Q: The target is Abitram, from Dictyostelium discoideum: MRTLIERYYSQYYFIDTTITDPNLTEDQYVNQHTNELAVIGVAPSHPVLQQEISKIEFKENAINNEVSGVRKTGGFKLQSNTILCVITCSNGKEYFLRSCIKGKLLEINKELINNPSLLKTNHATSGFLAIVEPMIKDKFMENPGLIKFEEYHKLRNIPIQKGPVFLKDNTNDED

The starting binder is a nanobody, numbered sequentially along its chain: EVQLVESGGGLVQPGGSLRLSCAASGFTFSEYWMYWVRQAPGKGLEWVSEISPRGGYTKYPDSVKGRFTISRDNAKNTLYLQMNSLRPEDTAVYYCAKGTDSLEWTYGSSDMDVRGQGTLVTVSS

In silico complex, binder last:
Amino acid sequence: MRTLIERYYSQYYFIDTTITDPNLTEDQYVNQHTNELAVIGVAPSHPVLQQEISKIEFKENAINNEVSGVRKTGGFKLQSNTILCVITCSNGKEYFLRSCIKGKLLEINKELINNPSLLKTNHATSGFLAIVEPMIKDKFMENPGLIKFEEYHKLRNIPIQKGPVFLKDNTNDED
Amino acid sequence: EVQLVESGGGLVQPGGSLRLSCAASGFTFSEYWMYWVRQAPGKGLEWVSEISPRGGYTKYPDSVKGRFTISRDNAKNTLYLQMNSLRPEDTAVYYCAKGTDSLEWTYGSSDMDVRGQGTLVTVSS
Repeated sequence: MRTLIERYYSQYYFIDTTITDPNLTEDQYVNQHTNELAVIGVAPSHPVLQQEISKIEFKENAINNEVSGVRKTGGFKLQSNTILCVITCSNGKEYFLRSCIKGKLLEINKELINNPSLLKTNHATSGFLAIVEPMIKDKFMENPGLIKFEEYHKLRNIPIQKGPVFLKDNTNDED
Repeated sequence: EVQLVESGGGLVQPGGSLRLSCAASGFTFSEYWMYWVRQAPGKGLEWVSEISPRGGYTKYPDSVKGRFTISRDNAKNTLYLQMNSLRPEDTAVYYCAKGTDSLEWTYGSSDMDVRGQGTLVTVSS
């Protein structure tokens, strides 16, 4: 039996709280791990989840994000509204997904390039967008446009979904 | 030289419609985000609309959402603003603006380059 790591993340959402039309809510999630890295992806409220996706294109600098770049720090530096990719739908509609937080891009999910459907079928798991090292780690709410998990679900009227509870983990053995 | 020439403004009654045009030259129009902004008498510039380089993404503030439609024709290097259900508070000089000089997607907030003379829209009975 595997340990479920179900409480290692602080969950935030990058949204415009003034938008209530579900066809215009371009919300993204930001899950900050206890190691302080953030996983960025498409929130359940995002209208792209109801669209037929033709392709997903990442910015070239995000695709080629290696430590050996022109900068010694490595990685692509981000503002919260920096565009990481564009999604083109079969009807020509475009959606732009963003960093959501200021920081340094560590990794994009390149599987989305070859299998865009992961964004829709697994948006909270294997369909994540990127991993970011935040600049502001301990005052995370200072990033513009973030709200917390419970406020998001209330604002968007979306049921809270929890993962299953598992016996131990190796963990824990005993986990 | 980058040039943006707005046209199509005029006097219209409340509830009326108007279509603005912006002729663009001096840059590869299809590679840039484009914007409409306006300036009401005695006010600062207000963002009105934005459109992605390929036209597949548009965005509006609540003040005009559902009444205004931005569009572009990349073959004619022309930006448009269809304004419906006009109100007296829409009275302003309207300008088109070019996004930052980037051949790719921008990092973040969009700087807007407002260069034209604008076109006056007056909504009055």

A: All structures and binding effects here are computed, not measured.

Q: Do L103W, W105T, T106D and S110Y, all in CDR3, make the binder stick better?

A: Yes, predicted binding improves greatly, and this variant becomes the parent sequence. The starting binder has no reliable placement on the target, whereas Trp103 now rests against target Phe58, Lys59, Ile83, Cys85 and Val86. Its broad ring plausibly suits this largely hydrophobic patch. The other three new residues make no lasting contact, though no swap can take sole credit.

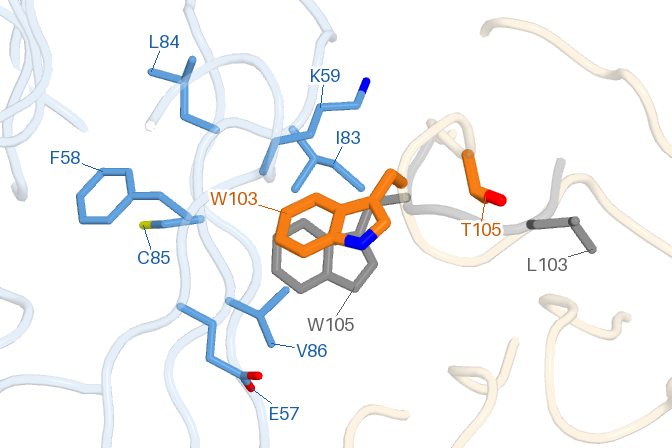
W105T and L103W near target Phe58, Ile83 and Val86, with the old binder laid onto the new pose, old side chains gray, new ones orange and target residues blue. These views use one predicted model apiece and draw its polar contacts as dashes; the text counts only contacts that most of the models share.

Q: How would you characterise D62N with D106T?

A: Predicted binding is essentially unchanged, so the parent sequence stays. At binder framework position 62, Asn keeps Asp's hydrogen bond to target Thr20 and adds packing there. Binder Thr106 gains a hydrogen bond to target Arg98, and binder Thr105 to Asn81 and Arg98. These bonds may merely replace ones made with water.

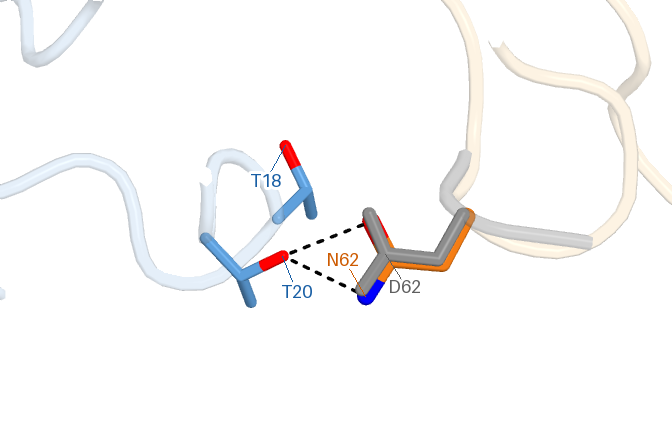
D62N beside target Thr18 and Thr20.

Q: Could T100S, S102F and T105D boost affinity?

A: No, predicted binding falls sharply. In the parent sequence, these CDR3 positions offer only a glancing contact from Ser102 to target Ile83. The variant has no dependable pose, and those sparse contacts don't explain why.

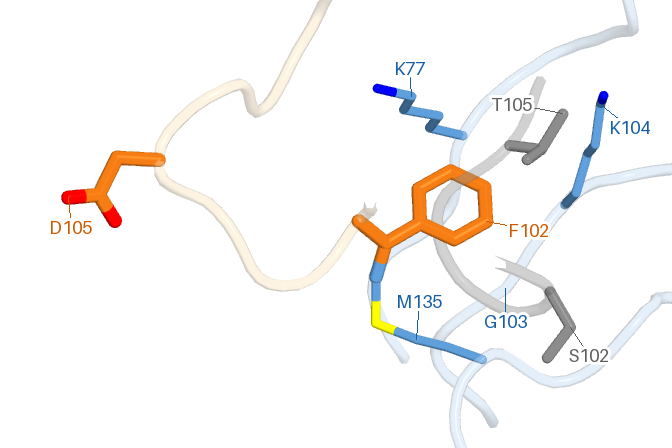
S102F and T105D, old binder overlaid on the new pose, with target Lys77, Lys104 and Met135.

Q: Do W103F and T105S tighten binding?

A: No, modelled binding is far worse, with no convincing placement. Binder Thr105 has no steady contact to lose, so suspicion falls on position 103, where Phe may cover the target's Phe58 and Val86 patch less fully than Trp.

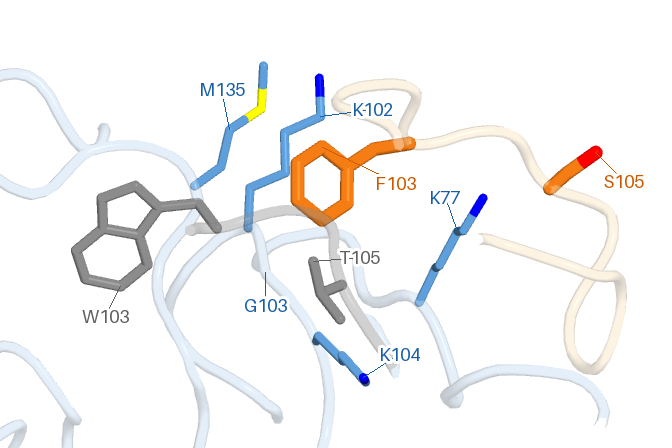
W103F and T105S, old binder overlaid on the new pose, with target Lys77, Lys102 and Met135.

Q: What is the effect of E31K with T105S?

A: Computed binding is about the same, and neither swap is kept. Binder position 31, in CDR1, stays unengaged, and Ser105 just grazes target Lys59. Since Ser105 is tolerated here, W103F looks the likelier cause of the previous loss.

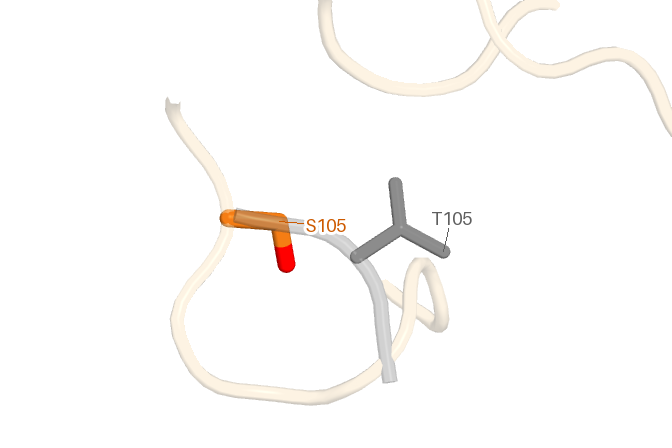
T105S in the binder's CDR3.

Q: Could E31K alone raise affinity?

A: No, binding is expected to stay level, and the parent sequence stands. Neither Glu nor Lys at 31 holds onto the target. Hydrogen bonds appear elsewhere, including binder Arg54 to target Thr88 and binder Asp106 to target Asn61, without evident benefit.

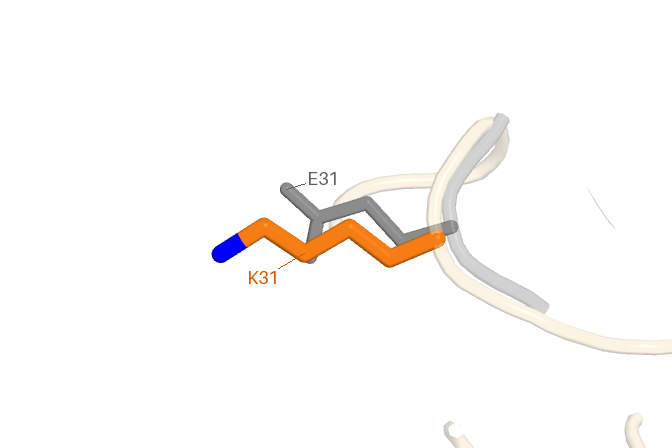
E31K in the binder's CDR1.

Q: Do S102F and D106T help the binder stick?

A: Yes, predicted binding improves, and both enter the parent sequence. Where binder Ser102 only brushes target Ile83, Phe102 packs against target Val86 and Phe96. Binder Thr106 makes just a faint contact with target Asn81. The gain probably comes from extending the hydrophobic contact beside binder Trp103, although the swaps aren't separated.

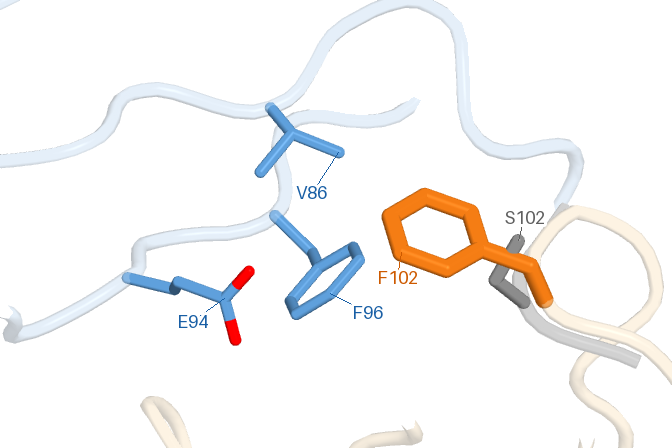
S102F with target Val86, Glu94 and Phe96.

Q: How do F102S, W103L and T105Y fare?

A: Predicted binding is severely impaired, and no reliable pose remains. The binder gives up both rings that cover the target's hydrophobic strands, while the lightly engaged Thr105 becomes bulky. Ser and Leu probably cannot fill the same space, but any of the three swaps could contribute.

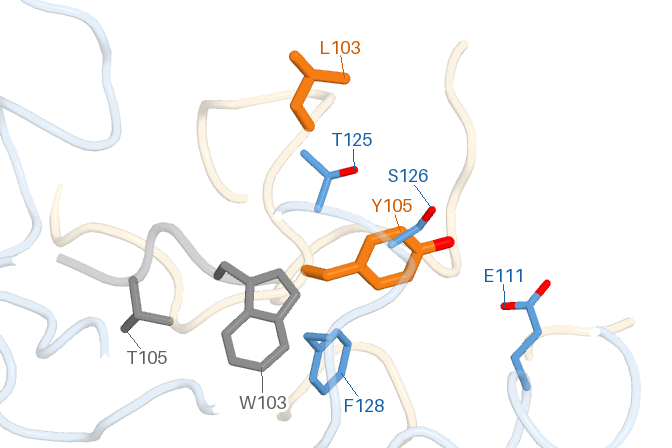
W103L and T105Y, old binder overlaid on the new pose, with target Glu111, Thr125 and Phe128.

Q: Could W103H and T105W strengthen binding?

A: No, it is expected to weaken greatly, and the placement becomes uncertain. His is smaller and more polar than Trp, so it likely suits the patch around target Phe58 poorly. A Trp at binder position 105, where Thr skims target Asn81, Ile83 and Arg98, doesn't compensate.

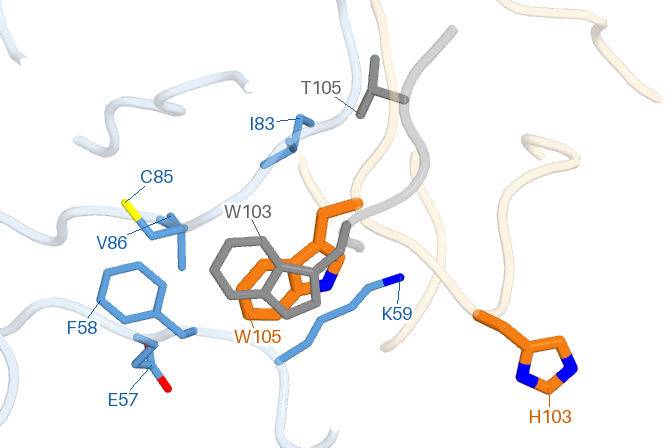
W103H and T105W, old binder overlaid on the new pose, with target Phe58, Ile83 and Val86.

Q: Does the binder hold better with W33Y, Y57N and W103D?

A: No, computed binding is much worse, without a trustworthy pose. Each CDR has an interface aromatic replaced: Trp33 lies against target Phe96, Tyr57 against target Glu26, Glu94 and Phe96, and Trp103 on the hydrophobic patch. Burying a charged Asp there should be costly, though each swap's share is unknown.

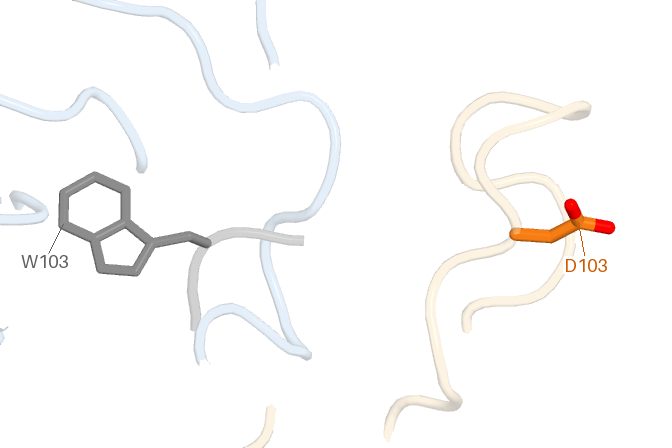
W103D, with the old binder overlaid on the new pose.

Q: Characterise the outcome of T100S, F102T and T105Y.

A: Strongly impaired binding is predicted. Binder position 100 remains unengaged, and Thr102 loses Phe's packing against target Val86 and Phe96. Binder Tyr105 leans on target Ile83, and the Tyr107 backbone gains a hydrogen bond to target Asn81. Losing the ring at 102, adding bulk at 105, or both may be responsible.

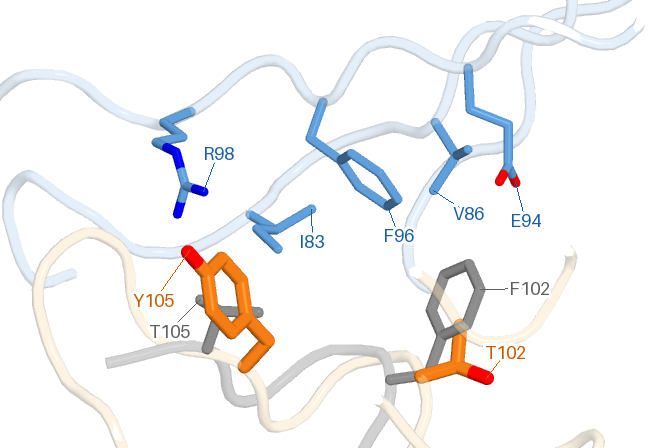
F102T and T105Y with target Ile83, Val86, Phe96 and Arg98.

Q: Could F102S, W103F and T106Y increase affinity?

A: No, modelled binding drops steeply, and the binder finds no clear placement. Its Thr106 has only a light contact with target Asn81 to lose, so shrinking the two side chains that meet target Val86 seems the likelier cause.

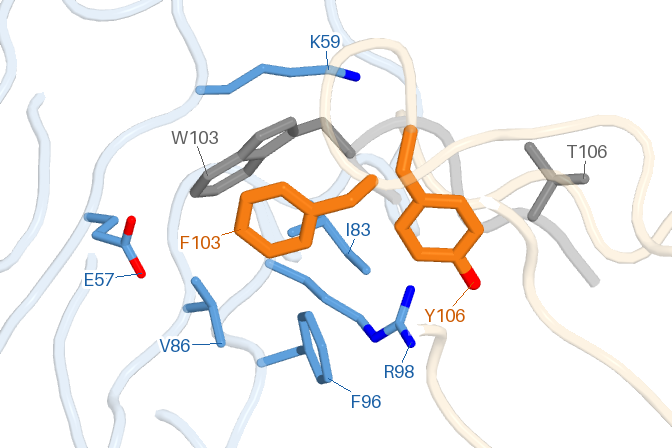
W103F and T106Y, old binder overlaid on the new pose, with target Lys59, Ile83, Val86 and Arg98.

Q: Do E31K, T100S, T105S, Y107W and Y110A together improve binding?

A: Yes, slightly, by prediction, and all five join the parent sequence. In CDR3, Tyr107 has no stable contact, but the larger Trp107 reaches target Asp16, Thr18, Asn81 and Arg98. An indole can lie favorably against arginine, which may contribute. Binder Ser105 still brushes target Ile83 and Arg98, and positions 31, 100 and 110 stay unengaged. Trp107 is thus a plausible but unproven source of the gain.

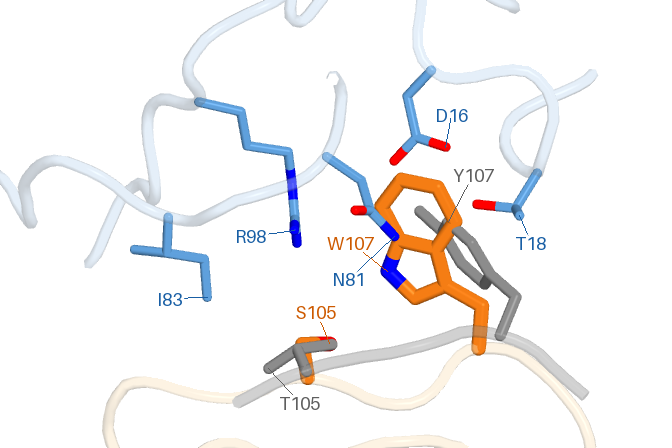
Y107W and T105S with target Asp16, Thr18, Asn81, Ile83 and Arg98.

Q: What does T58I do?

A: Predicted binding is roughly unchanged, and the swap is dropped. Neither side chain at this CDR2 position engages the target. Elsewhere, binder Trp107 gains target Phe14 and the Ser105 backbone bonds to target Arg98, while binder Lys59 loses its hold on target Asp16, Thr18 and Ile19. These shifts may cancel.

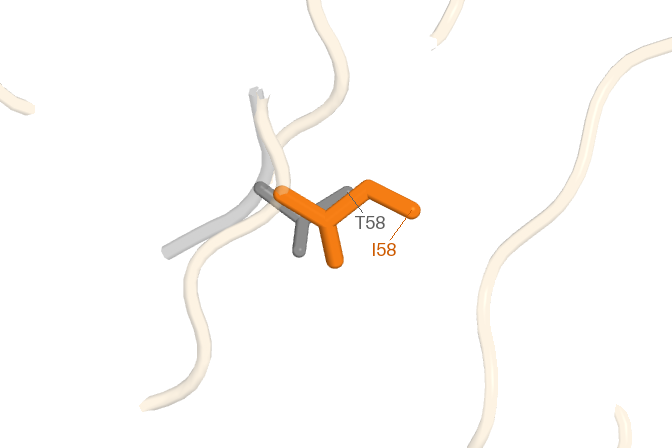
T58I in the binder's CDR2.

Q: Could T58Y and K65Y boost binding?

A: No, it is expected to hold level, so neither is kept. Binder Tyr58 merely grazes target Lys93. In the framework, Tyr65 gives up Lys65's salt bridge to target Asp21 but packs against Asp21 and Leu24. With mixed gains and losses elsewhere, this looks like an even trade.

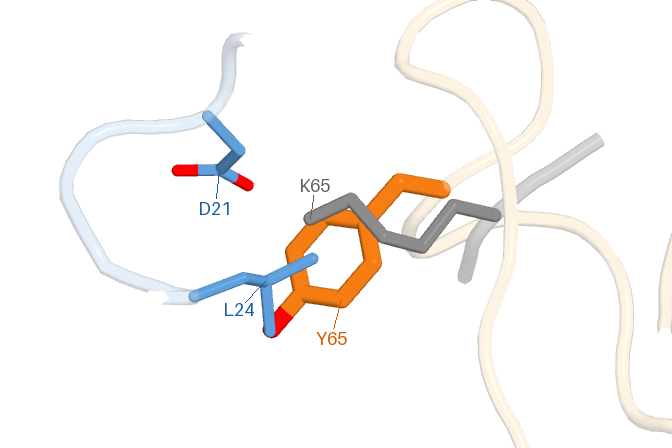
K65Y with target Asp21 and Leu24.

Q: Does S105Y make the binder stick better?

A: No, it makes predicted binding worse. Tyr packs against target Ile83 and Arg98, which Ser only skims. However, binder Arg54 loses its salt bridge to target Glu94, and binder Tyr57 loses its hydrogen bond and packing with target Glu26. Bulk at 105 may shift the binder enough to loosen CDR2.

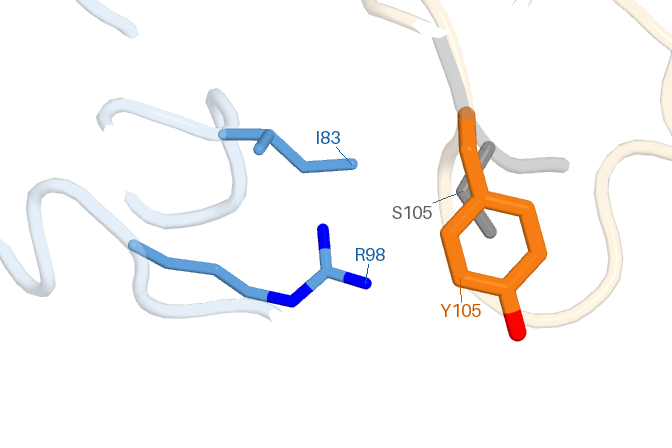
S105Y with target Ile83 and Arg98.

Q: How would you describe S105D?

A: Computed binding is about the same, so Ser105 stays. Asp exchanges light contacts with target Ile83 and Arg98 for a hydrogen bond to target Thr82. In this parent sequence, the position seems to accept another small polar residue.

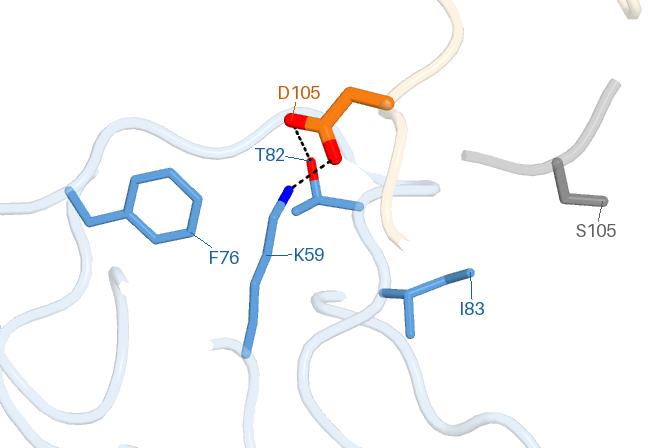
S105D, old binder overlaid on the new pose, with target Lys59, Thr82 and Ile83.

Q: Could D62Q and S100T raise affinity?

A: Yes, they are predicted to, and both are carried forward. Binder Asp62 hydrogen-bonds to target Thr20, whereas Gln62 packs against target Asp21. Removing a negative charge beside that acidic residue may help. Binder Thr100, like Ser, makes no steady contact but could influence CDR3, where Trp107 gains target Phe14. Either swap could matter.

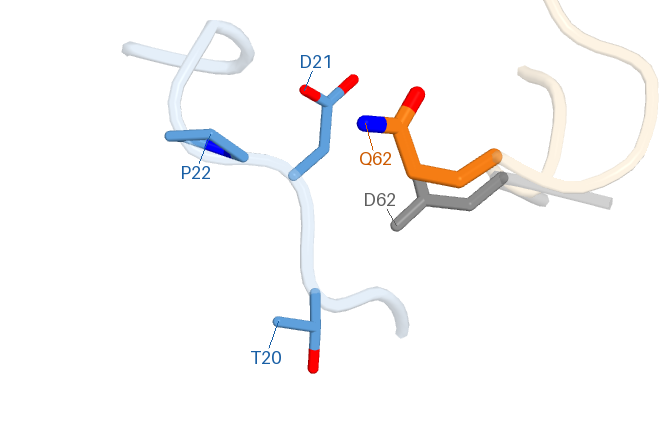
D62Q with target Thr20, Asp21 and Pro22.

Q: Does Y57I tighten binding?

A: No, predicted binding is far worse, and the pose is no longer reliable. Binder Tyr57 hydrogen-bonds to target Glu26 and packs against Glu26, Glu94 and Phe96. Ile has neither the hydroxyl nor the flat ring, suggesting that hydrophobicity alone is insufficient at this CDR2 position.

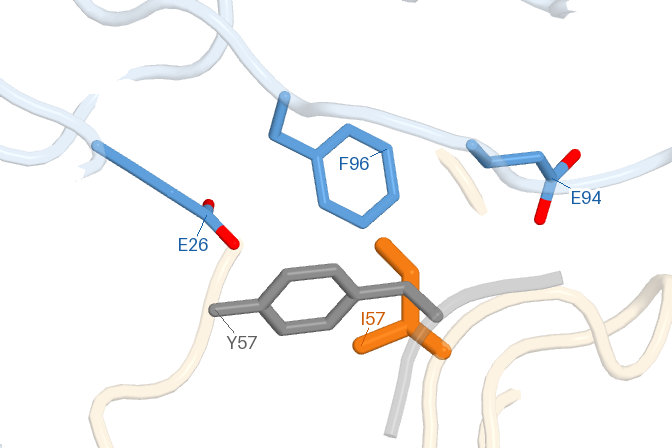
Y57I with target Glu26, Glu94 and Phe96.

Q: Which design is best overall?

A: The variant that adds D62Q and S100T has a confidently modelled interface and far better predicted binding than the start. Its net swaps are E31K, D62Q, S102F, L103W, W105S, Y107W and S110A.

Its sequence is: EVQLVESGGGLVQPGGSLRLSCAASGFTFSKYWMYWVRQAPGKGLEWVSEISPRGGYTKYPQSVKGRFTISRDNAKNTLYLQMNSLRPEDTAVYYCAKGTDFWESTWGSADMDVRGQGTLVTVSS

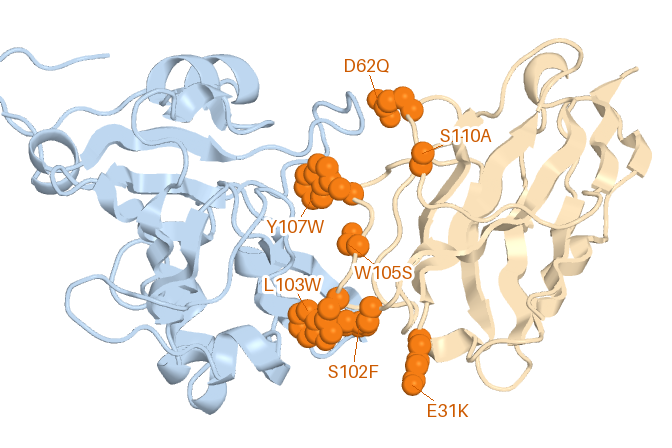
The whole final complex, target pale blue and binder pale orange, with side chains that differ from the start as orange spheres.

Q: What does this target want from a binder?

A: The predictions favor aromatic rings over the target's strands: binder Trp103 on the patch around Phe58, Cys85 and Val86, Phe102 across Val86 and Phe96, and Trp33 and Tyr57 against Phe96, with Tyr57 also bonding to target Glu26. Binder Trp107 extends this cover to target Phe14 and Arg98.

Around that core, the modelled interface pairs opposite charges: binder Arg54 with target Glu57 and Glu94, binder Lys59 with target Asp16, binder Lys65 with target Asp21, and binder Glu104 with target Lys59. The predictions also lean toward Gln at binder position 62 and a small polar residue at 105.

They argue against shrinking the binder's Phe102 or Trp103, removing the Tyr57 ring, or putting bulk at 105. Extra peripheral hydrogen bonds, or swaps at 31 and 58, bring little predicted benefit by themselves.